# Designing an antibody Fv against a dodecin domain-containing protein

The starting design is an antibody Fv that sits across a helix and a strand of its target, a dodecin domain-containing protein from Rhodopila globiformis. All structures and outcomes here come from computation, not from lab measurement.

Target sequence: MAVASVTKITAASADGFDAAVREGLERANKTLRNITGLHVMEQKASVNNGKISEYRVTMEVTFILES

Starting design: VH: QVQLVQSGAEVKKPGASVKVSCKASGYTFTKYFMHWVRQAPGQGLEWMGEIFPDDGDTNYNEKFKSRVTMTRDTSTSTVYMELSSLRSEDTAVYYCARLARIFGLDLWGQGTTVTVSS VL: DIQMTQSPSSLSASVGDRVTITCRASQGIDNKLAWYQQKPGKAPKLLIYSASKLQTGVPSRFSGSGSGTDFTFTISSLQPEDIATYYCQQAGFDSSTFGQGTKLEIK

Folding the sequences together gives this model.
Amino acid sequence: MAVASVTKITAASADGFDAAVREGLERANKTLRNITGLHVMEQKASVNNGKISEYRVTMEVTFILES
Amino acid sequence: QVQLVQSGAEVKKPGASVKVSCKASGYTFTKYFMHWVRQAPGQGLEWMGEIFPDDGDTNYNEKFKSRVTMTRDTSTSTVYMELSSLRSEDTAVYYCARLARIFGLDLWGQGTTVTVSS
Amino acid sequence: DIQMTQSPSSLSASVGDRVTITCRASQGIDNKLAWYQQKPGKAPKLLIYSASKLQTGVPSRFSGSGSGTDFTFTISSLQPEDIATYYCQQAGFDSSTFGQGTKLEIK
């Protein structure tokens, strides 16, 4: 029996929100199996001296939990 | 068989470094994170960090971040944990453990005793 | 860091008793939690992963439940061989934390 599960991950990149999503997915793939989708919950950016220094996303990753 | 075999016991003086090895066999070494966990005498388990053997990416417990280095050799399927600037409170059994269950360390090495004495 | 608080620190129970150990996370961790058994002089052994999934080869008297911040580990009918220390572990993507452990003794 396959059950879809959801878990949160936070990831960051200096290169944009799209890059932060890819970093988060790459990390999730090292631990989770059968990722089927993701849902970006939050997008935040750090600013230093008037310039964005970091793009950060918090996202829910959907995966199939099997034994 | 699927197993993790660690290097033998070490006795070190304060200020020295120790490097513990953990050799994996019986499974695809690069597929799973390897974690390091220590246990001081009479104390609980303490997470030290992890390494992904495929690319060598690491995450360390902030407590050890300035003194710990984790590396791997994919040709020998071995991970290493090096702890520098040893003190007496670093006396512990050091374990490697594989993360192959989703959120669960399912395979553990036998442990390596490191004794730091003056 | 996420703190994991286990309760109780120790307990004594009789063979056949139902034993319950709890673990509380300082912030939500979804189901990123595992339970381990450790006997003296041995490496820990995984019992429960993903908060509630029974590891292969582990007797069905062991179970886990909970999500978010409050987790429970249960031995439905305590056996003599269950004398051990039990640990919960928060298994985050970039960091991890163990509870302080629960020492279980048989009366």
């Amino acid at each position: 029996m396959a059950v879809a599960s959801v878990t949160k991950i936070t990831a960051a990149s200096a290169d944009g929100f799209d890059a932060a999503v890819r970093e988060g997915l790459e990390r999730a793939n090292k631990t989770l199996r059968n990722i089927t989708g993701l849902h970006v919950m939050e997008q935040k950016a750090s600013v230093n001296n008037g310039k964005i220094s970091e793009y950060r996303v918090t996202m829910e990753v959907t995966f199939i939990l099997e034994s | 068989q699927v197993q993790l075999v660690q290097s033998g016991a070490e006795v070190k003086k304060p200020g020295a470094s120790v490097k513990v090895s953990c050799k994996a066999s019986g499974y695809t070494f690069t597929k799973y994170f390897m974690h390091w966990v220590r246990q001081a005498p009479g104390q609980g388990l303490e997470w030290m960090g992890e390494i992904f053997p495929d690319d060598g990416d690491t995450n360390y417990n902030e407590k050890f971040k300035s003194r710990v280095t984790m590396t791997r050799d994919t040709s020998t399927s071995t991970v290493y944990m090096e702890l520098s600037s040893l003190r007496s409170e670093d006396t512990a059994v050091y374990y490697c453990a594989r993360l192959a269950r989703i959120f669960g360390l399912d395979l553990w090495g036998q442990g390596t005793t490191v004794t730091v004495s003056s | 860091d996420i703190q994991m608080t286990q309760s109780p620190s120790s307990l004594s129970a009789s063979v056949g008793d139902r034993v319950t150990i709890t673990c509380r996370a300082s912030q939500g961790i979804d189901n990123k939690l595992a339970w381990y058994q450790q006997k003296p002089g041995k490496a820990p052994k995984l019992l429960i992963y993903s908060a509630s999934k029974l590891q292969t080869g582990v007797p069905s008297r062991f179970s886990g439940s909970g999500s978010g911040t409050d987790f429970t580990f249960t031995i439905s009918s305590l056996q003599p061989e269950d004398i051990a220390t039990y640990y919960c572990q928060q298994a985050g993507f970039d960091s991890s934390t163990f509870g302080q452990g629960t020492k279980l003794e048989i009366k």

Heavy and light chain residues carry the prefixes H: and L:, target residues have none, and numbering is sequential along each chain.

On the helix, H:E50 forms a salt bridge with R27, while H:D55 and H:D57 pair with K30. H:F33 lies against both basic residues, and H:F52 against K30. In CDR-H3, H:I102 meets F63 and H:F103 covers T31 and L32. L:F93 spans helix and strand, while L:D30 and L:K32 hydrogen-bond to the strand at T7 and K8.

Each mutant is compared with the parent sequence, meaning the best design up to that point.

## 1. L:D94W

L:D94W is predicted to stabilize the complex. The CDR-L3 aspartate only grazes R27, whereas tryptophan packs against I9 and R27 and hydrogen-bonds to the T10 backbone. The added burial probably outweighs the loss of a hydrogen bond between the H:A100 backbone and R33. This mutant becomes the parent sequence.

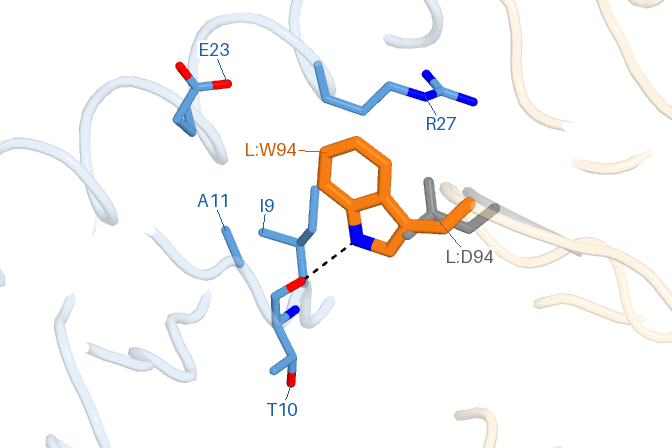
L:D94W beside I9, T10 and R27, with the old side chain in gray, the new one in orange and target residues in blue. The close-ups each come from a single predicted structure, whose polar contacts are dashed; only those that persist from model to model count as bonds in the text.

## 2. H:F52Y

The H:F52Y mutant ranks lower. Either ring rests on K30 from CDR-H2, and the hydroxyl finds no partner on the target. In CDR-H3, H:L99 and H:R101 gain contacts while H:I102 leaves F63. These mixed changes do not clearly explain the drop.

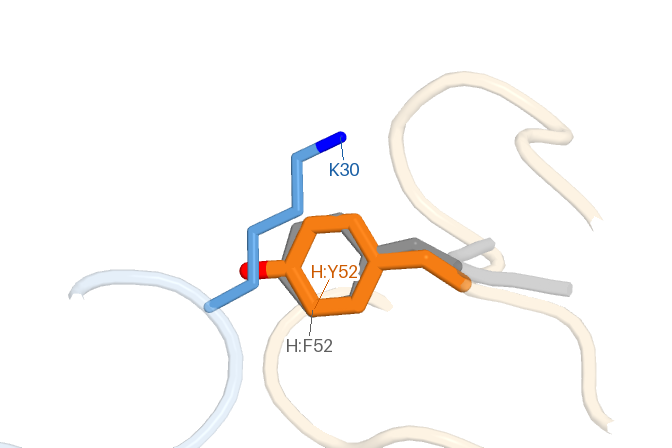
H:F52Y next to K30.

## 3. L:K53H, L:F93L and L:W94R

Together, L:K53H, L:F93L and L:W94R are predicted to diminish binding sharply. Histidine packs more closely on L65 than lysine does, but leucine keeps only I9 and T31 from the broad footprint of L:F93. Arginine gives up the I9 and T10 contacts and puts a positive charge beside R27. Lost packing and repulsion are plausible causes, though no single replacement can be blamed.

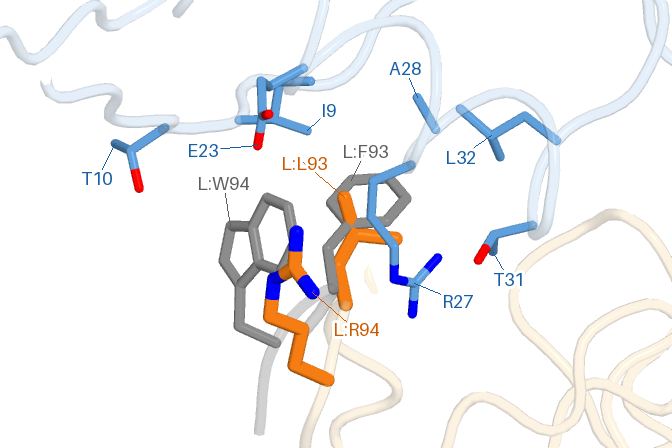
L:F93L and L:W94R near I9, T10, R27 and T31.

## 4. H:F52D

For H:F52D, the predicted effect is negative. Aspartate trades ring packing on K30 for a salt bridge. That lysine already has two acidic partners, so a third may be worth less than a cover for its aliphatic stem.

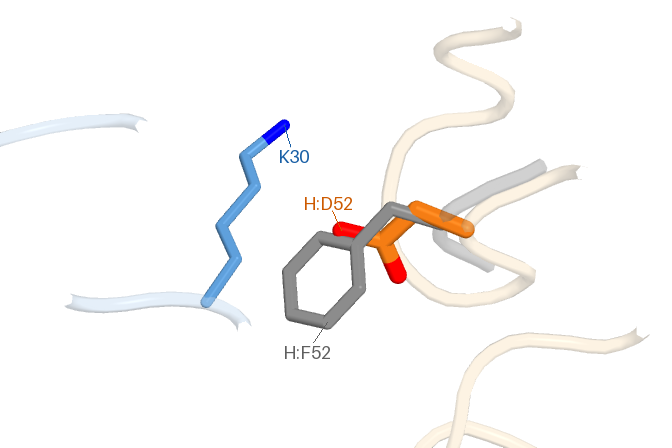
H:F52D and the target's K30.

## 5. L:F93A

L:F93A is predicted to destabilize the complex severely. In the parent sequence, this phenylalanine touches T7, I9, R27, A28, T31 and L32. With alanine, no reliable binding pose emerges, which suggests that the ring anchors the interface between strand and helix.

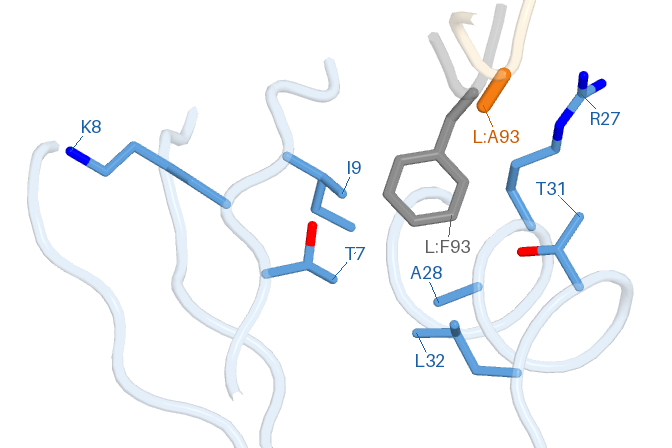
L:F93A among T7, I9, R27, A28, T31 and L32.

## 6. L:D30L

With L:D30L, the design ranks lower. Leucine in CDR-L1 packs against T7 and K8 but cannot reproduce the aspartate's hydrogen bond to the K8 backbone. L:K32 also loses its bond to T7. This stretch of strand appears to favor polar partners.

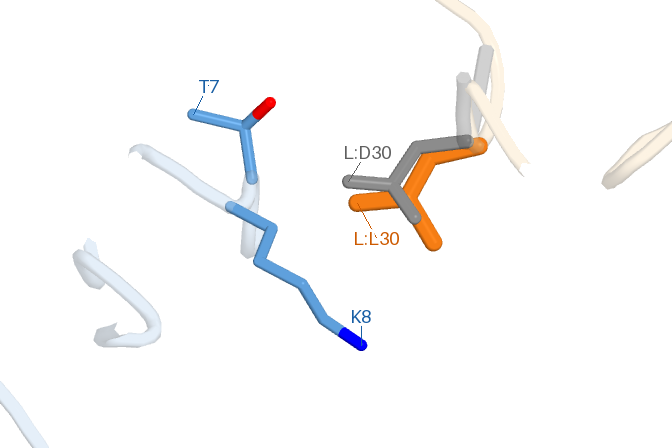
L:D30L alongside T7 and K8.

## 7. L:K32P

L:K32P is predicted to diminish binding. Lysine hydrogen-bonds to T7 and the K8 backbone, while proline hardly reaches T7. The L:D30 bond to K8 and the H:I102 contact with F63 also disappear. H:R101 gains contacts at L32 and R33, apparently too little to compensate.

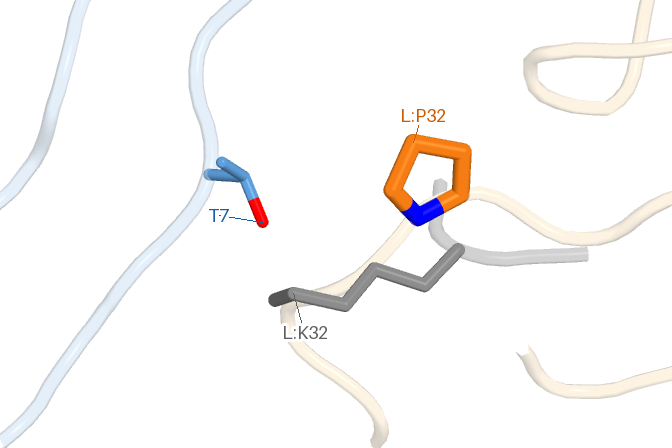
L:K32P near T7, with the earlier binder laid onto the new pose.

## 8. H:F33Y, H:D55Q and H:I102L

The combination of H:F33Y, H:D55Q and H:I102L ranks far lower. It alters the ring over R27 and K30, neutralizes one partner of K30, and reshapes the side chain lying on L32 and F63. The pose is too uncertain to show new contacts or identify the costly change.

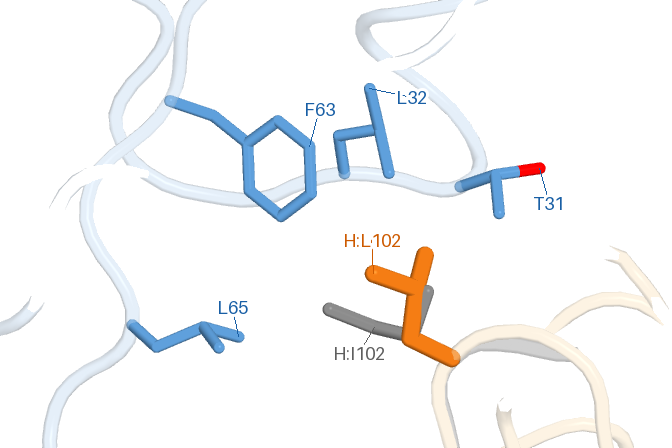
H:I102L near L32, F63 and L65, with the mutant laid onto the parent's pose.

## 9. L:N31Q

L:N31Q is predicted to boost binding. Asparagine in CDR-L1 only brushes T7, while glutamine hydrogen-bonds to T7 and the V6 backbone. The extra methylene probably brings the amide within reach of the strand. The replacement joins L:W94 in the parent sequence.

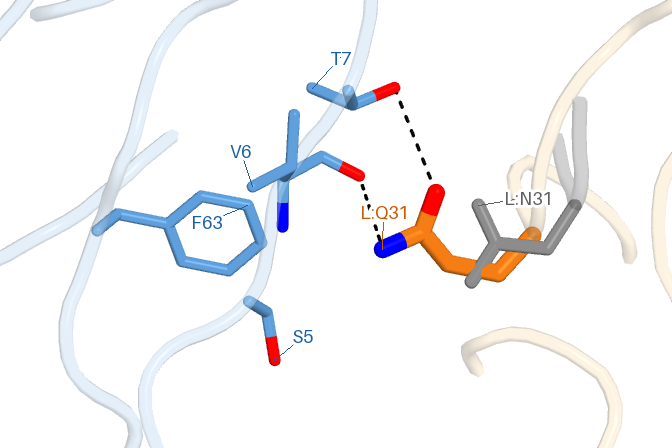
L:N31Q beside V6 and T7.

## 10. H:F52R, H:D57E and H:L99P

The predicted effect of H:F52R, H:D57E and H:L99P together is strongly negative, and no dependable pose results. Arginine could repel K30, the longer acid could misalign a salt bridge to it, and proline could distort CDR-H3 near T31. This mutant cannot separate those possibilities.

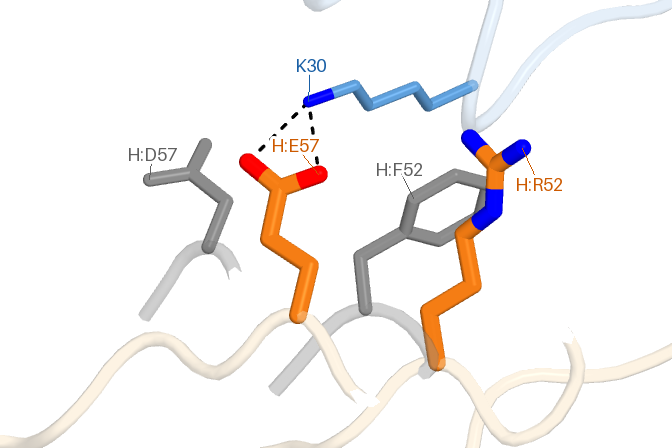
H:F52R and H:D57E around K30.

## 11. H:D55W, H:D57I and L:K32P

Combining H:D55W, H:D57I and L:K32P is predicted to destabilize the complex greatly. Both acids that pair with K30 are removed, along with the lysine that bonds to T7 and K8. The mutant has no convincing pose, perhaps because it loses polar attachments to helix and strand at once.

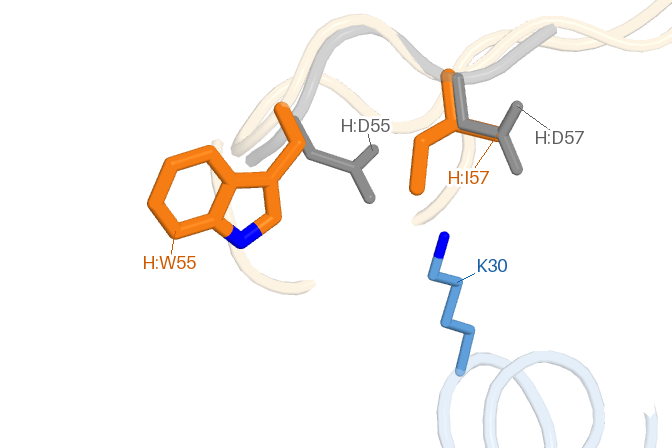
H:D55W and H:D57I near K30, with the mutant superimposed on the parent's pose.

## 12. H:D55G

H:D55G ranks below the parent sequence. The aspartate pairs with K30 but also sits near the like-charged E26, and glycine makes no lasting target contact. In this background, the salt bridge seems worth more than relief from the repulsion.

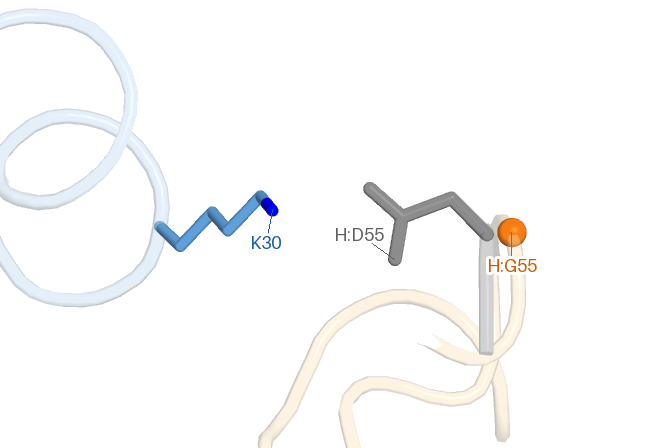
H:D55G close to K30.

## 13. H:F33Y

On its own, H:F33Y ranks about level with the parent sequence. Tyrosine in CDR-H1 keeps the packing on R27 and K30 and adds a hydrogen bond to R27, while H:F103 loses contact with T31. Gain and loss may cancel, and the replacement is not kept.

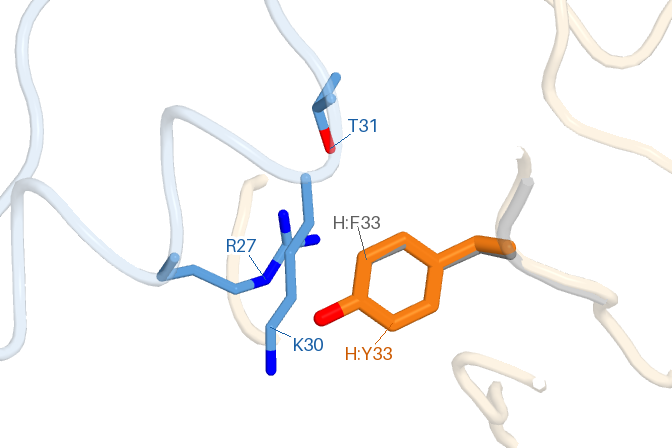
H:F33Y with R27, K30 and T31.

## 14. H:Y32Q, H:E50I and H:F52Y

A mutant carrying H:Y32Q, H:E50I and H:F52Y ranks much lower, and its pose is unreliable. In the parent sequence, H:Y32 skims R33, H:F52 rests on K30 and H:E50 pairs with R27. Losing that salt bridge is a plausible cause, but H:E50I is not tested alone.

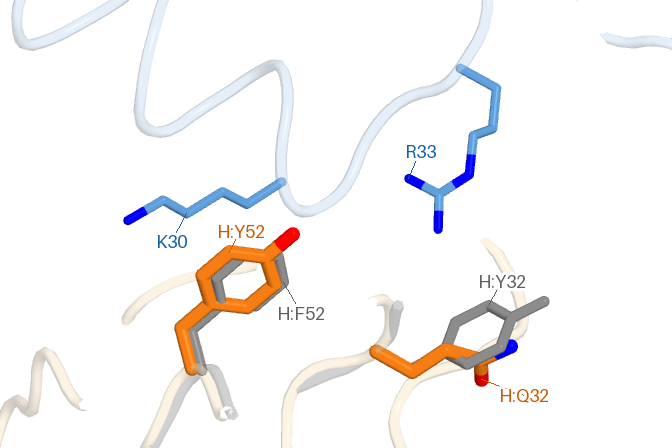
H:F52Y and H:Y32Q near K30 and R33, with the mutant overlaid on the parent's pose.

## 15. H:F52E

H:F52E is predicted to destabilize the complex. Glutamate keeps some packing on K30 and adds a salt bridge, yet falls short of phenylalanine, as aspartate does. A broad, neutral ring may suit this already acidic loop better than another charge.

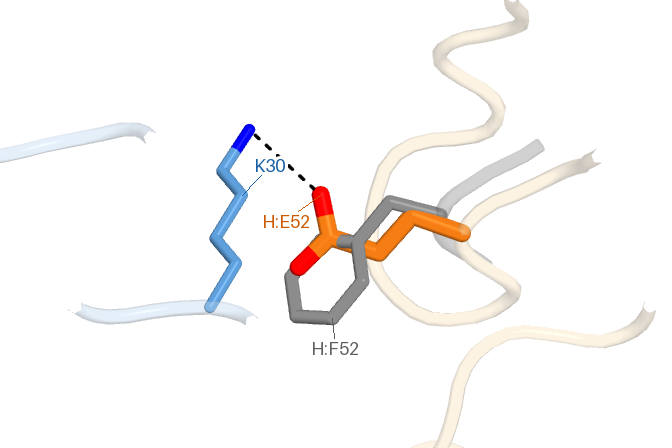
H:F52E against K30.

## 16. H:F33L, H:D55G and L:K53Y

For H:F33L, H:D55G and L:K53Y together, the predicted effect is positive. Leucine keeps the K30 contact but lets go of R27, glycine gives up its salt bridge, and tyrosine takes over packing on L65 from CDR-L2. H:Y32 now settles on R33 and H:L99 on T31, although H:D57 ends up near E26.

Since H:D55G alone ranks lower, the gain probably depends on one or both of the other replacements, whose shares are unknown. All three enter the parent sequence.

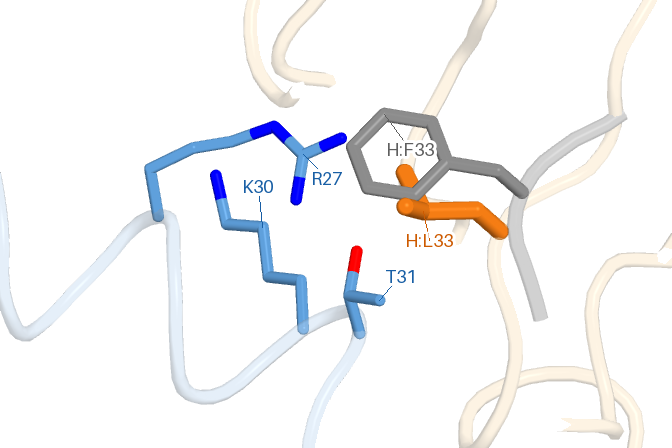
H:F33L near R27, K30 and T31.

## 17. H:F52Y

In the new background, the predicted effect of H:F52Y is roughly neutral. Tyrosine lies on K30 just as phenylalanine does, with no added bond. Its earlier penalty therefore seems to depend on the surrounding sequence. H:F52 stays.

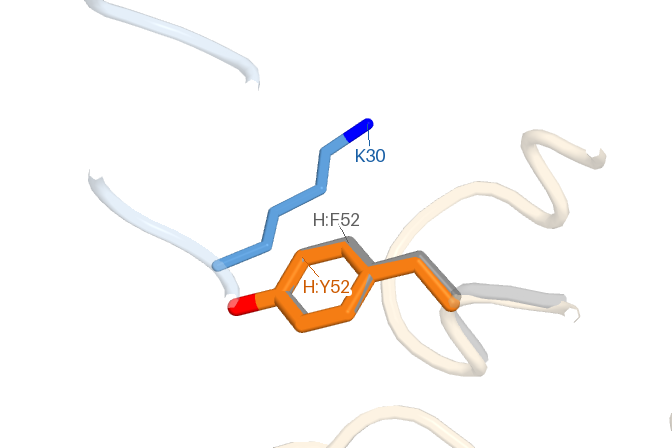
H:F52Y beside K30.

## What the target wants from a binder

The best design is mutant 16, which carries H:F33L, H:D55G, L:N31Q, L:K53Y and L:D94W. It ranks far higher than the starting design, and its interface is predicted with confidence.

Final design: VH: QVQLVQSGAEVKKPGASVKVSCKASGYTFTKYLMHWVRQAPGQGLEWMGEIFPDGGDTNYNEKFKSRVTMTRDTSTSTVYMELSSLRSEDTAVYYCARLARIFGLDLWGQGTTVTVSS VL: DIQMTQSPSSLSASVGDRVTITCRASQGIDQKLAWYQQKPGKAPKLLIYSASYLQTGVPSRFSGSGSGTDFTFTISSLQPEDIATYYCQQAGFWSSTFGQGTKLEIK

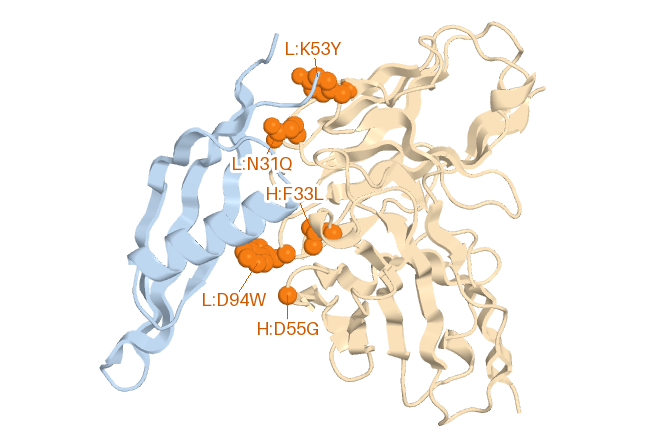
The whole final complex, with the target in pale blue, the binder in pale orange and side chains that differ from the start as orange spheres.

The predictions favor large aromatics between strand and helix: L:F93 over I9, T31 and their neighbors, and L:W94 against I9, A11 and R27. Along V6 to K8, they favor polar side chains long enough to hydrogen-bond, as L:D30, L:Q31 and L:K32 do.

The basic face of the helix appears to suit a mix of charge and nonpolar cover. H:E50 pairs with R27 and H:D57 with K30, while H:F52 and H:L33 pack on K30. The best design also covers T31, L32, F63 and L65 with H:L99, H:I102, H:F103 and L:Y53, though their individual contributions are untested.

The predictions argue against shrinking L:F93, replacing the CDR-L1 hydrogen bonders with leucine or proline, putting an acid in place of H:F52, and removing H:D55 without other changes. Evidence from combined replacements also suggests avoiding a positive charge beside R27 and keeping at least one acidic partner for each of R27 and K30.